The target was the chi subunit of DNA polymerase III from Rhodobacterales, part of the bacterial replication machinery.

Target sequence: MGNAYFYHLTRRPMEETLIMLLCKAQDVGWRVAIRSEDHNLLSRLDEYLWKINDFLPHGLAGGQNDANQPILLTLHKISNYAKCLMSVDGTVVDPEEVKYLERVCILFDGEDPDQLRMARNQWRSLKDAAVPSQYWSDQSGSWEKRAEA

Starting design, a 94-residue minibinder: MSKKELIKKLTEEISKELIKAVGEYEELSEEDLNQLDWIAETFARAYKSSKDKEELLKKMEKFIKYHVNGIDKDYLIGVLENLAEKLEEEEKEN

A model of the two together, with the target as the first chain:
Amino acid sequence: MGNAYFYHLTRRPMEETLIMLLCKAQDVGWRVAIRSEDHNLLSRLDEYLWKINDFLPHGLAGGQNDANQPILLTLHKISNYAKCLMSVDGTVVDPEEVKYLERVCILFDGEDPDQLRMARNQWRSLKDAAVPSQYWSDQSGSWEKRAEA
Amino acid sequence: MSKKELIKKLTEEISKELIKAVGEYEELSEEDLNQLDWIAETFARAYKSSKDKEELLKKMEKFIKYHVNGIDKDYLIGVLENLAEKLEEEEKEN
Repeated sequence: MGNAYFYHLTRRPMEETLIMLLCKAQDVGWRVAIRSEDHNLLSRLDEYLWKINDFLPHGLAGGQNDANQPILLTLHKISNYAKCLMSVDGTVVDPEEVKYLERVCILFDGEDPDQLRMARNQWRSLKDAAVPSQYWSDQSGSWEKRAEA
Repeated sequence: MSKKELIKKLTEEISKELIKAVGEYEELSEEDLNQLDWIAETFARAYKSSKDKEELLKKMEKFIKYHVNGIDKDYLIGVLENLAEKLEEEEKEN
């Protein structure tokens, strides 16, 4: 049974938190899928992740090497066998899918009403499905757990 | 020449060297060729983002350990070490 971690972003860009999580996953050898319904966002992340100091090999889904990607940027399908899924704009993750994963990270912009609404609805949906969930906020300047279910 | 064009040219050169070296060791399928091209791009990007040969090779060893399959990892690392040394020598001559 996978655990869901909600990251309520209020003080820093989503990319900063994403890099932190990707580095942690890479340190333990996990593969990651990064999901968004916004293809333009995924394309910008693809280029951005090559420019940072950290070495995070990755690829956009739809290439000939999807099955081998350590980090796959995808609109939906986890074709790199990742057990860690990161939703970067509040994109909804099916509670049934979480059962086949080790970790789901749901990053959402607290200043975006649509992302906030989608995250709150998803929190309820995962709780109703008995998915272990944690809710974190950076409002204080560091990540603090605000709720657990 | 843009950074993207430089990466693309370096990737093509590295891919040719990998295909030659690994092809002497084992028969290459289309999937193997795609994987070697992917490894070449990863190496080219690691080369451009690393301060020296030691940092480059640490990145590539970790990448190969966790993500590369179906190719003899020790042999592949040896080929990449030779390529890294060749690239380092070319930089010193400039």

The site spanned helices and loops of the target. It offered nonpolar surfaces at W50, F55, P57 and P70, an acidic side chain at D46, and a group of amides at Q64, N65, N68 and Q69. The binder faced it with helices 2 and 3.

Every verdict on binding here is a prediction from a modelled interface, with neither structures nor outcomes measured. Each trial was built on and compared with the baseline, the best design up to that point.

Trial 1 combined K4Y, K59E and N69A. Binder K59, in helix 3, lay against target F55, while K4 in helix 1 and the loop residue N69 grazed target E47 and R31, respectively. The changes seemed to hurt predicted binding and were dropped. The variant could not be placed reliably on the target, so its contacts offered no explanation.

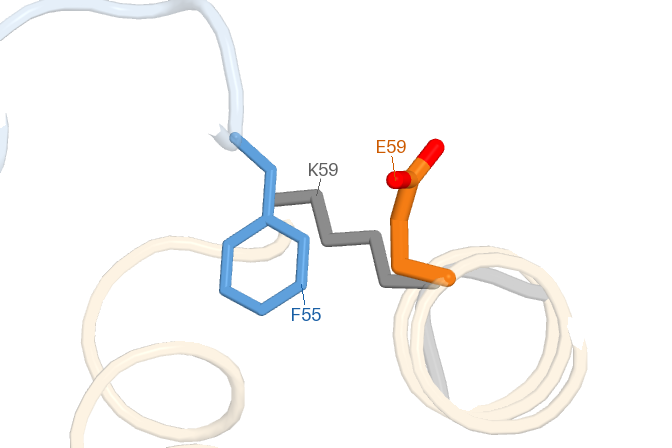
Binder K59E near target F55, overlaid on the earlier pose, with the old side chain gray, the new one orange and the target blue. Dashes in these pictures mark polar contacts in a single prediction; the description keeps to bonds found in a majority of the models.

Trial 2 made K59E, F63Y and N69I. Binder K59 and N69 had the same partners as before, and F63, in helix 3, rested on target P57. This sequence was predicted to bind more loosely and was set aside. Its pose was also uncertain. Both trials reversed the charge at position 59, making that a suspect, though neither isolated it.

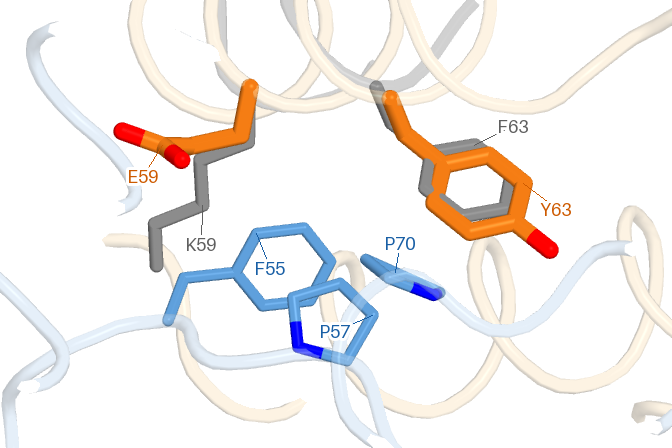
Binder F63Y and K59E overlaid on the earlier pose, with target F55, P57 and P70.

Trial 3 paired W38H with K59V. Binder W38, in helix 2, spread across target N65, N68, Q69 and P70, and K59 met target F55. With these substitutions, the binder was expected to hold the target less firmly, so the baseline stood. No dependable pose emerged. Both replacements were smaller and may have covered too little surface.

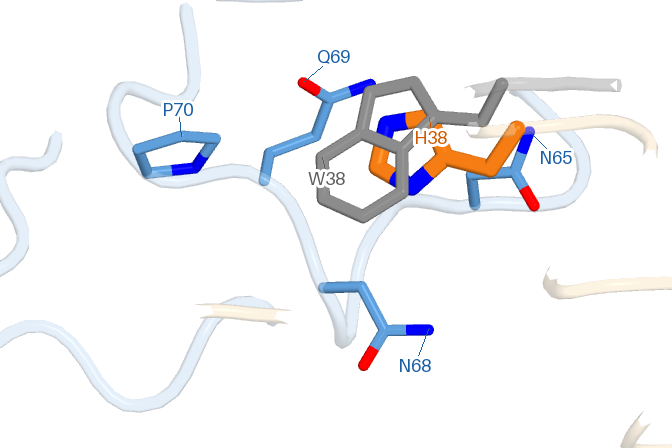
Binder W38H with target N65, N68, Q69 and P70.

Trial 4 introduced N34T, R45K and F63Y. In helix 2, binder N34 touched target Q64 and made a backbone hydrogen bond to target N65, while R45 leaned on target W50. Binder F63 met target P57. The predicted effect was reduced engagement, and nothing was kept. The new contacts were uncertain, but tyrosine's added hydroxyl may have suited the nonpolar surface poorly.

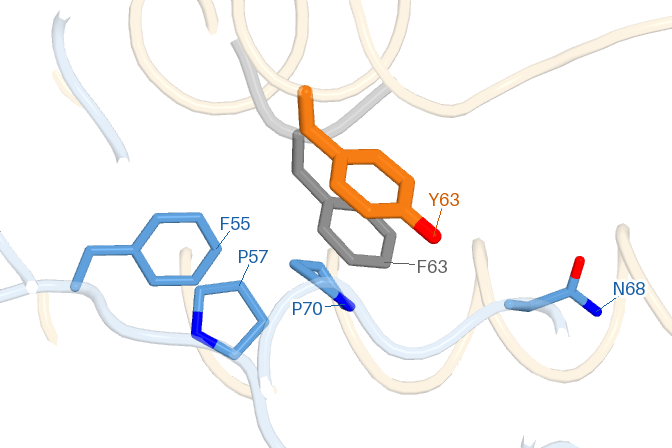
Binder F63Y with target F55, P57, N68 and P70.

Trial 5 joined K8E to K59R. Binder K8, in helix 1, had no lasting target contact, and K59 lay on target F55. The pair greatly stabilized the modelled complex and became the baseline.

R59 kept that packing and added hydrogen bonds to the backbone of target I52 and N53. The pose shifted: binder D37 and E41 now hydrogen-bonded to target N65, R45 formed a salt bridge with target D46, and W38 lost its packing against target Q69. Arginine's flat guanidinium group, able to donate several hydrogen bonds, plausibly suited this loop. E8 stayed out of contact, although its contribution could not be excluded.

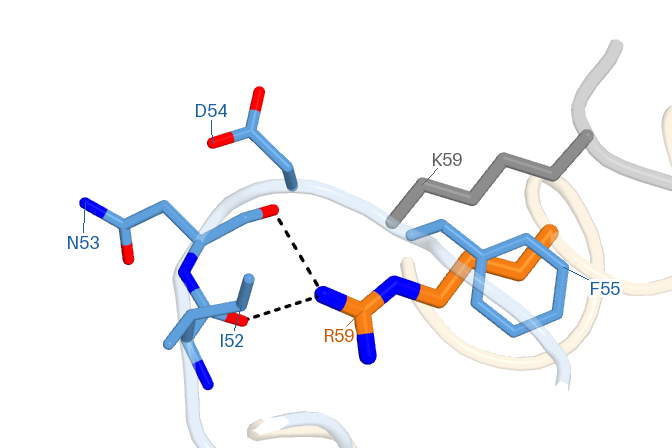
Binder K59R with target I52, N53, D54 and F55.

Trial 6 tested D37N and F63M. Binder D37, in helix 2, hydrogen-bonded to target N65, and F63 now covered target F55 and P57. Relative to the baseline, the pair was predicted to disfavor complex formation and was discarded. N37 only brushed its partner, and M63 retained just target P57. Binder W38 gained packing against target P70, but S49 and R59 lost bonds to the backbone of target W50 and I52, respectively. Flexible methionine may have seated helix 3 less well.

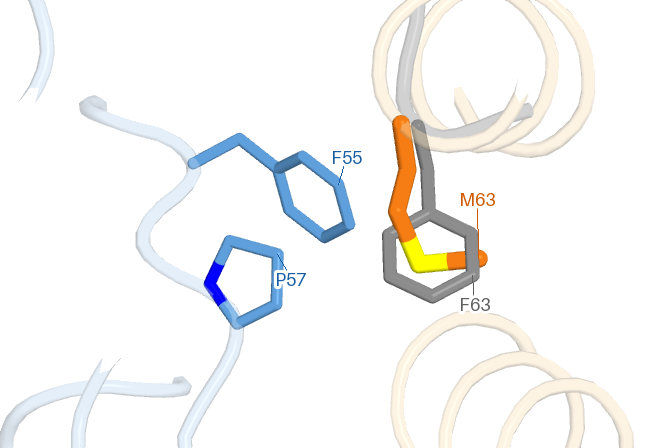
Binder F63M with target F55 and P57.

Trial 7 combined Y25K with D37N. Binder Y25, in helix 1, had no regular partner on the target, while D37 bonded to target N65. The changes seemed to help predicted binding, and both entered the baseline. N37 kept the hydrogen bond and K25 made no steady contact, leaving the gain unexplained. The result did suggest that F63M had been the liability in trial 6.

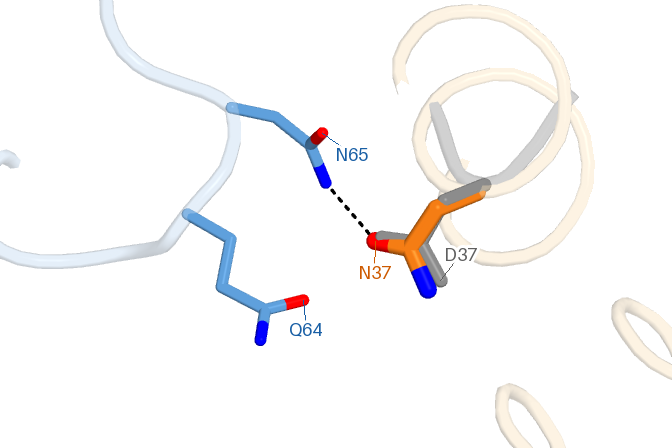
Binder D37N with target Q64 and N65.

Trial 8 made S49A and K58E. Binder S49, in helix 2, touched target W50 and hydrogen-bonded to its backbone, whereas K58, in helix 3, lacked a steady partner. The sequence was predicted to bind about as tightly as the baseline, which stayed. A49 kept the packing without the bond, and E58 remained unengaged. The serine hydroxyl therefore appeared dispensable.

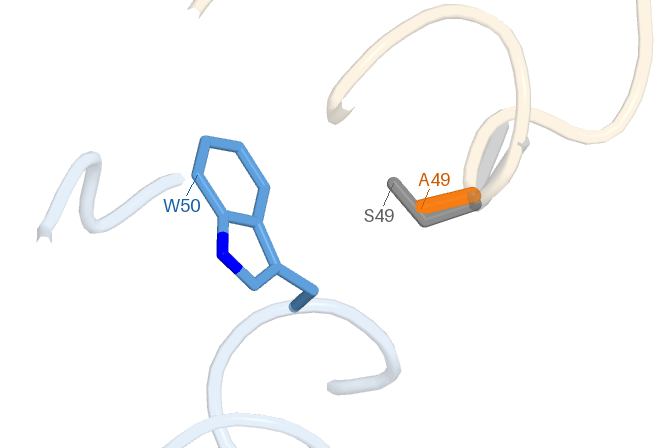
Binder S49A with target W50.

Trial 9 brought together N34S, Y47F and F63L. Binder N34 by now only skimmed target N65 and N68, Y47 in helix 2 had no persistent contact, and F63 covered target F55 and P57. With these substitutions, the binder was predicted to hold the target more firmly, and all three were carried forward.

S34 hydrogen-bonded to target N68, L63 kept both nonpolar partners, and F47 stayed off the interface. Binder W38 gained packing against target P70, while S49 lost its hydrogen bond. The new serine bond or a better fit of leucine could have accounted for the gain.

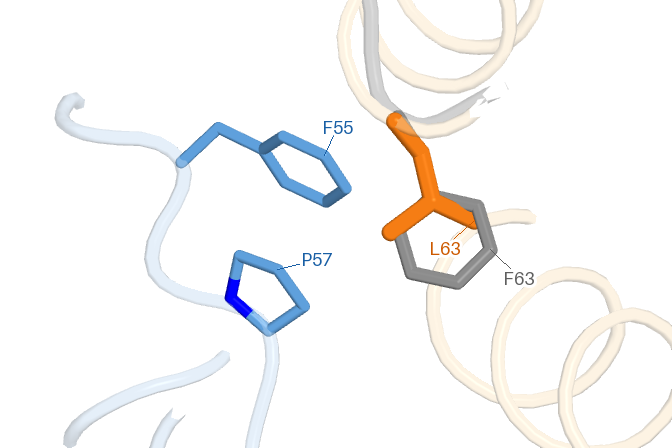
Binder F63L with target F55 and P57.

Trial 10 paired W38S with R59N. Binder W38 lay across target N65, N68 and P70, with hydrogen bonds to N65 and Q69. Binder R59 engaged target F55 and the N53 backbone. The computed effect was weaker engagement, so neither was retained. S38 kept only its packing with target N65 and N68, and N59 only target F55. Neighboring contacts also rearranged. Both shorter side chains probably lacked the necessary reach.

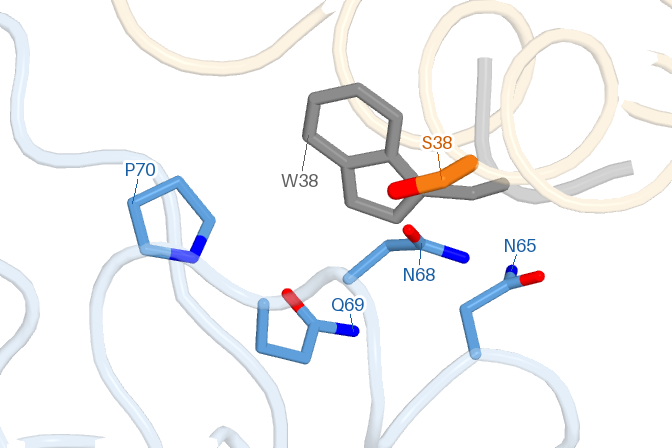
Binder W38S with target N65, N68, Q69 and P70.

Trial 11 tested R59Q and L63A. Both original residues touched target F55, with R59 also bonding to the target's N53 backbone and L63 meeting target P57. The pair strongly destabilized the modelled complex and was dropped. Q59 kept its packing but lost the bond, and A63 scarcely reached either partner. Added contacts along helix 2 apparently could not offset the losses on helix 3.

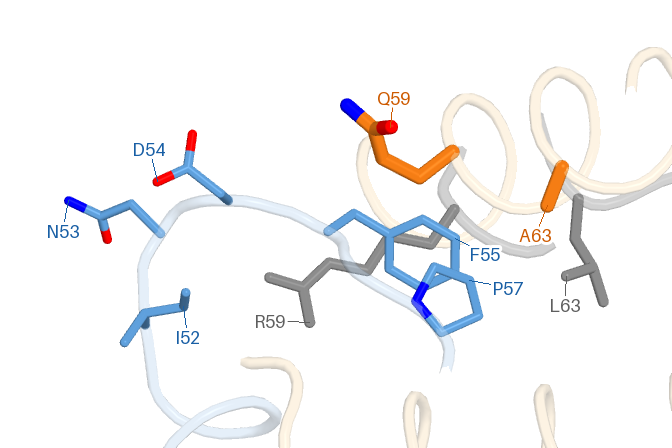
Binder R59Q and L63A with target I52, N53, D54, F55 and P57.

Trial 12 introduced S49M and R59K. Binder S49 rested on target W50, and R59 engaged target F55 and the N53 backbone. Relative to the baseline, the pair seemed to disfavor complex formation in the model and was not kept. M49 reached target K51 as well as W50, while K59 retained the packing without the hydrogen bond. Positive charge alone thus seemed insufficient at position 59, although methionine may have shared the blame.

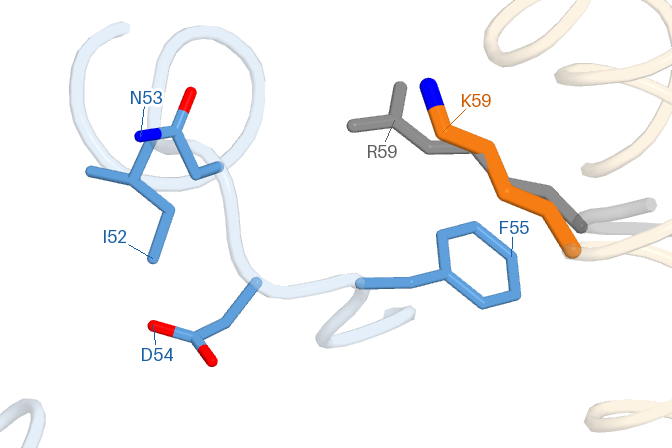
Binder R59K with target I52, N53, D54 and F55.

Trial 13 made L33V in helix 2, and K58E and Y66N in helix 3. None of the original residues touched the target consistently. The changes appeared to hurt predicted binding, and the baseline stood. The replacements made no steady contacts either. Binder H67 lost its packing against target P70, though S34 and T42 gained contacts with target N68 and P57. The cost may have been indirect, since valine and asparagine tend to support helices poorly.

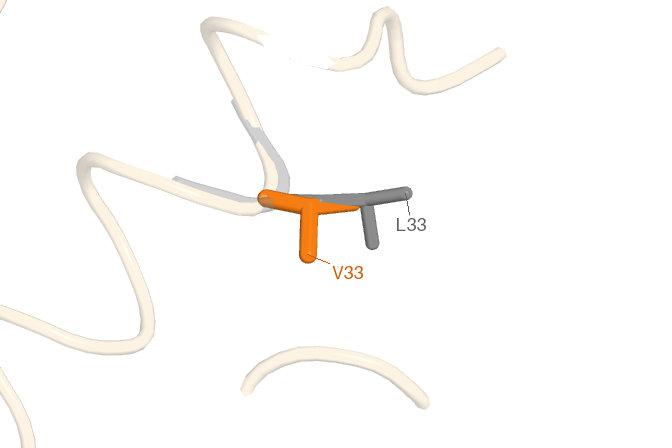
Binder L33V, with no target residue near enough to be drawn.

Trial 14 combined T42M with K62S. Binder T42, in helix 2, lightly touched target W50, F55 and P57, and K62, in helix 3, grazed target Q26 and F55. The sequence was expected to bind with roughly unchanged tightness and was not adopted. M42 settled against target W50 and P57, while S62 fell out of contact. The effects may have cancelled, or both may have been small.

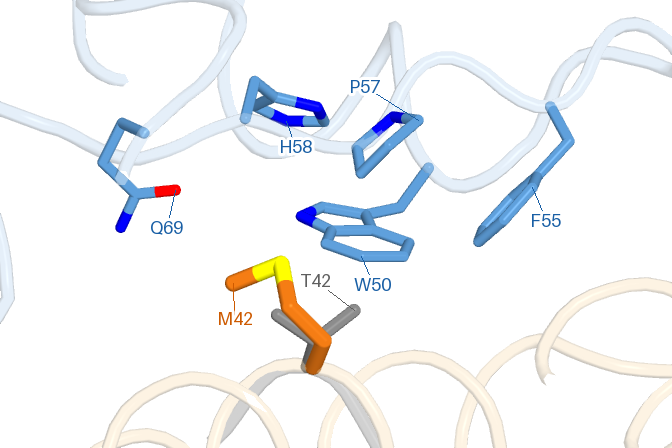
Binder T42M with target W50, F55, P57, H58 and Q69.

Trial 15 tested A46S and L63Q. Binder A46, in helix 2, just reached target W50, and L63 covered target F55 and P57. With this pair, the binder was predicted to hold the target less firmly, so both were discarded. S46 made only glancing contacts, and Q63 kept both partners. Some contacts formed elsewhere, but binder R45 lost its salt bridge and S49 its packing. Placing polar groups against nonpolar rings probably meant shedding water with little return.

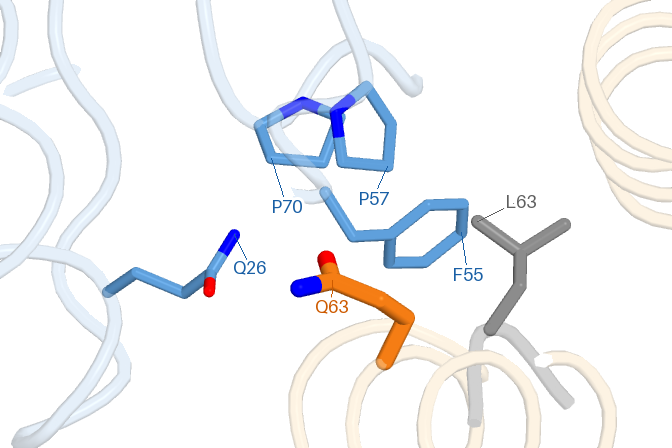
Binder L63Q with target Q26, F55, P57 and P70.

Trial 16 introduced E41Q, R45Q and R59H. Binder E41, in helix 2, hydrogen-bonded to target N65, R45 engaged target D46 and W50, and R59 met target F55 and the N53 backbone. The predicted effect was a large drop in engagement, and the baseline remained. Q41 kept its bond, and Q45 and H59 kept their aromatic neighbors. The salt bridge and the bond to target N53 disappeared, and together these were the likeliest cause.

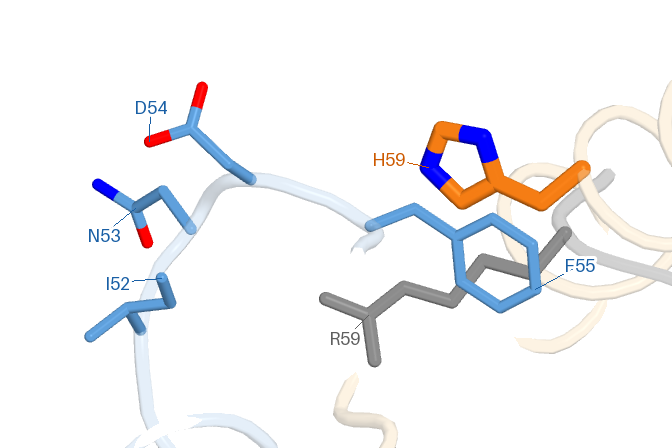
Binder R59H with target I52, N53, D54 and F55.

Trial 17 paired W38S with E41L. Both original residues hydrogen-bonded to target N65, and W38 also engaged target N68, Q69 and P70. The pair was predicted to destabilize the complex severely and was dropped. No trustworthy pose was found. Removing a broad ring and a polar partner one turn apart may have undermined this part of helix 2.

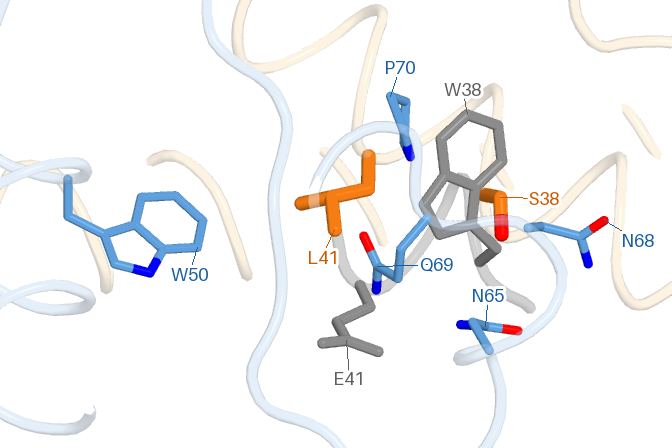
Binder W38S and E41L with target W50, N65, N68, Q69 and P70.

The best design overall came from trial 9 and was predicted to bind far better than the start. It carried K8E, Y25K, N34S, D37N, Y47F, K59R and F63L.

Final sequence: MSKKELIEKLTEEISKELIKAVGEKEELSEEDLSQLNWIAETFARAFKSSKDKEELLKRMEKLIKYHVNGIDKDYLIGVLENLAEKLEEEEKEN

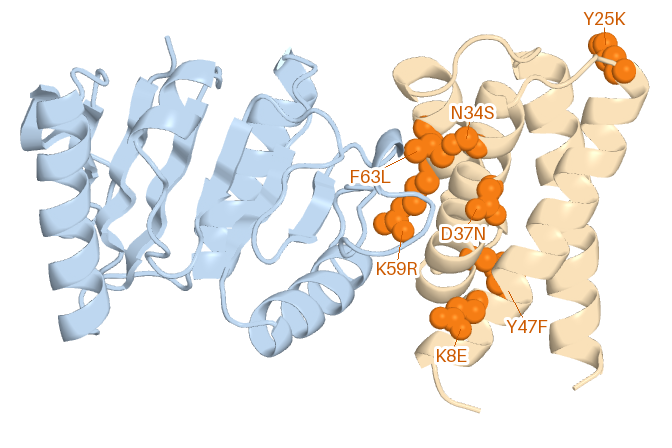
The whole final complex, with the target pale blue, the binder pale orange and side chains that differ from the start as orange spheres.

Because substitutions always came in groups, the preferences at single positions remained inferences. On binder helix 3, the predictions favored arginine at 59, reaching the target's N53 backbone while lying on F55, and a nonpolar leucine at 63 over target F55 and P57. Binder H67 added packing against target P70. On helix 2, they favored a broad tryptophan at 38 across target N65, N68 and P70, surrounded by hydrogen-bonding side chains: S34 for target N68, and N37 and E41 for target N65. Arginine at 45 served both target D46 and W50, while binder positions 42, 49 and 62 tolerated some change.

The predictions disfavored designs that replaced R59, even with lysine, shrank W38, gave up the R45 salt bridge, or put a polar, tiny or more flexible side chain at 63. Overall, they favored covering the target's rings while satisfying the polar groups beside them.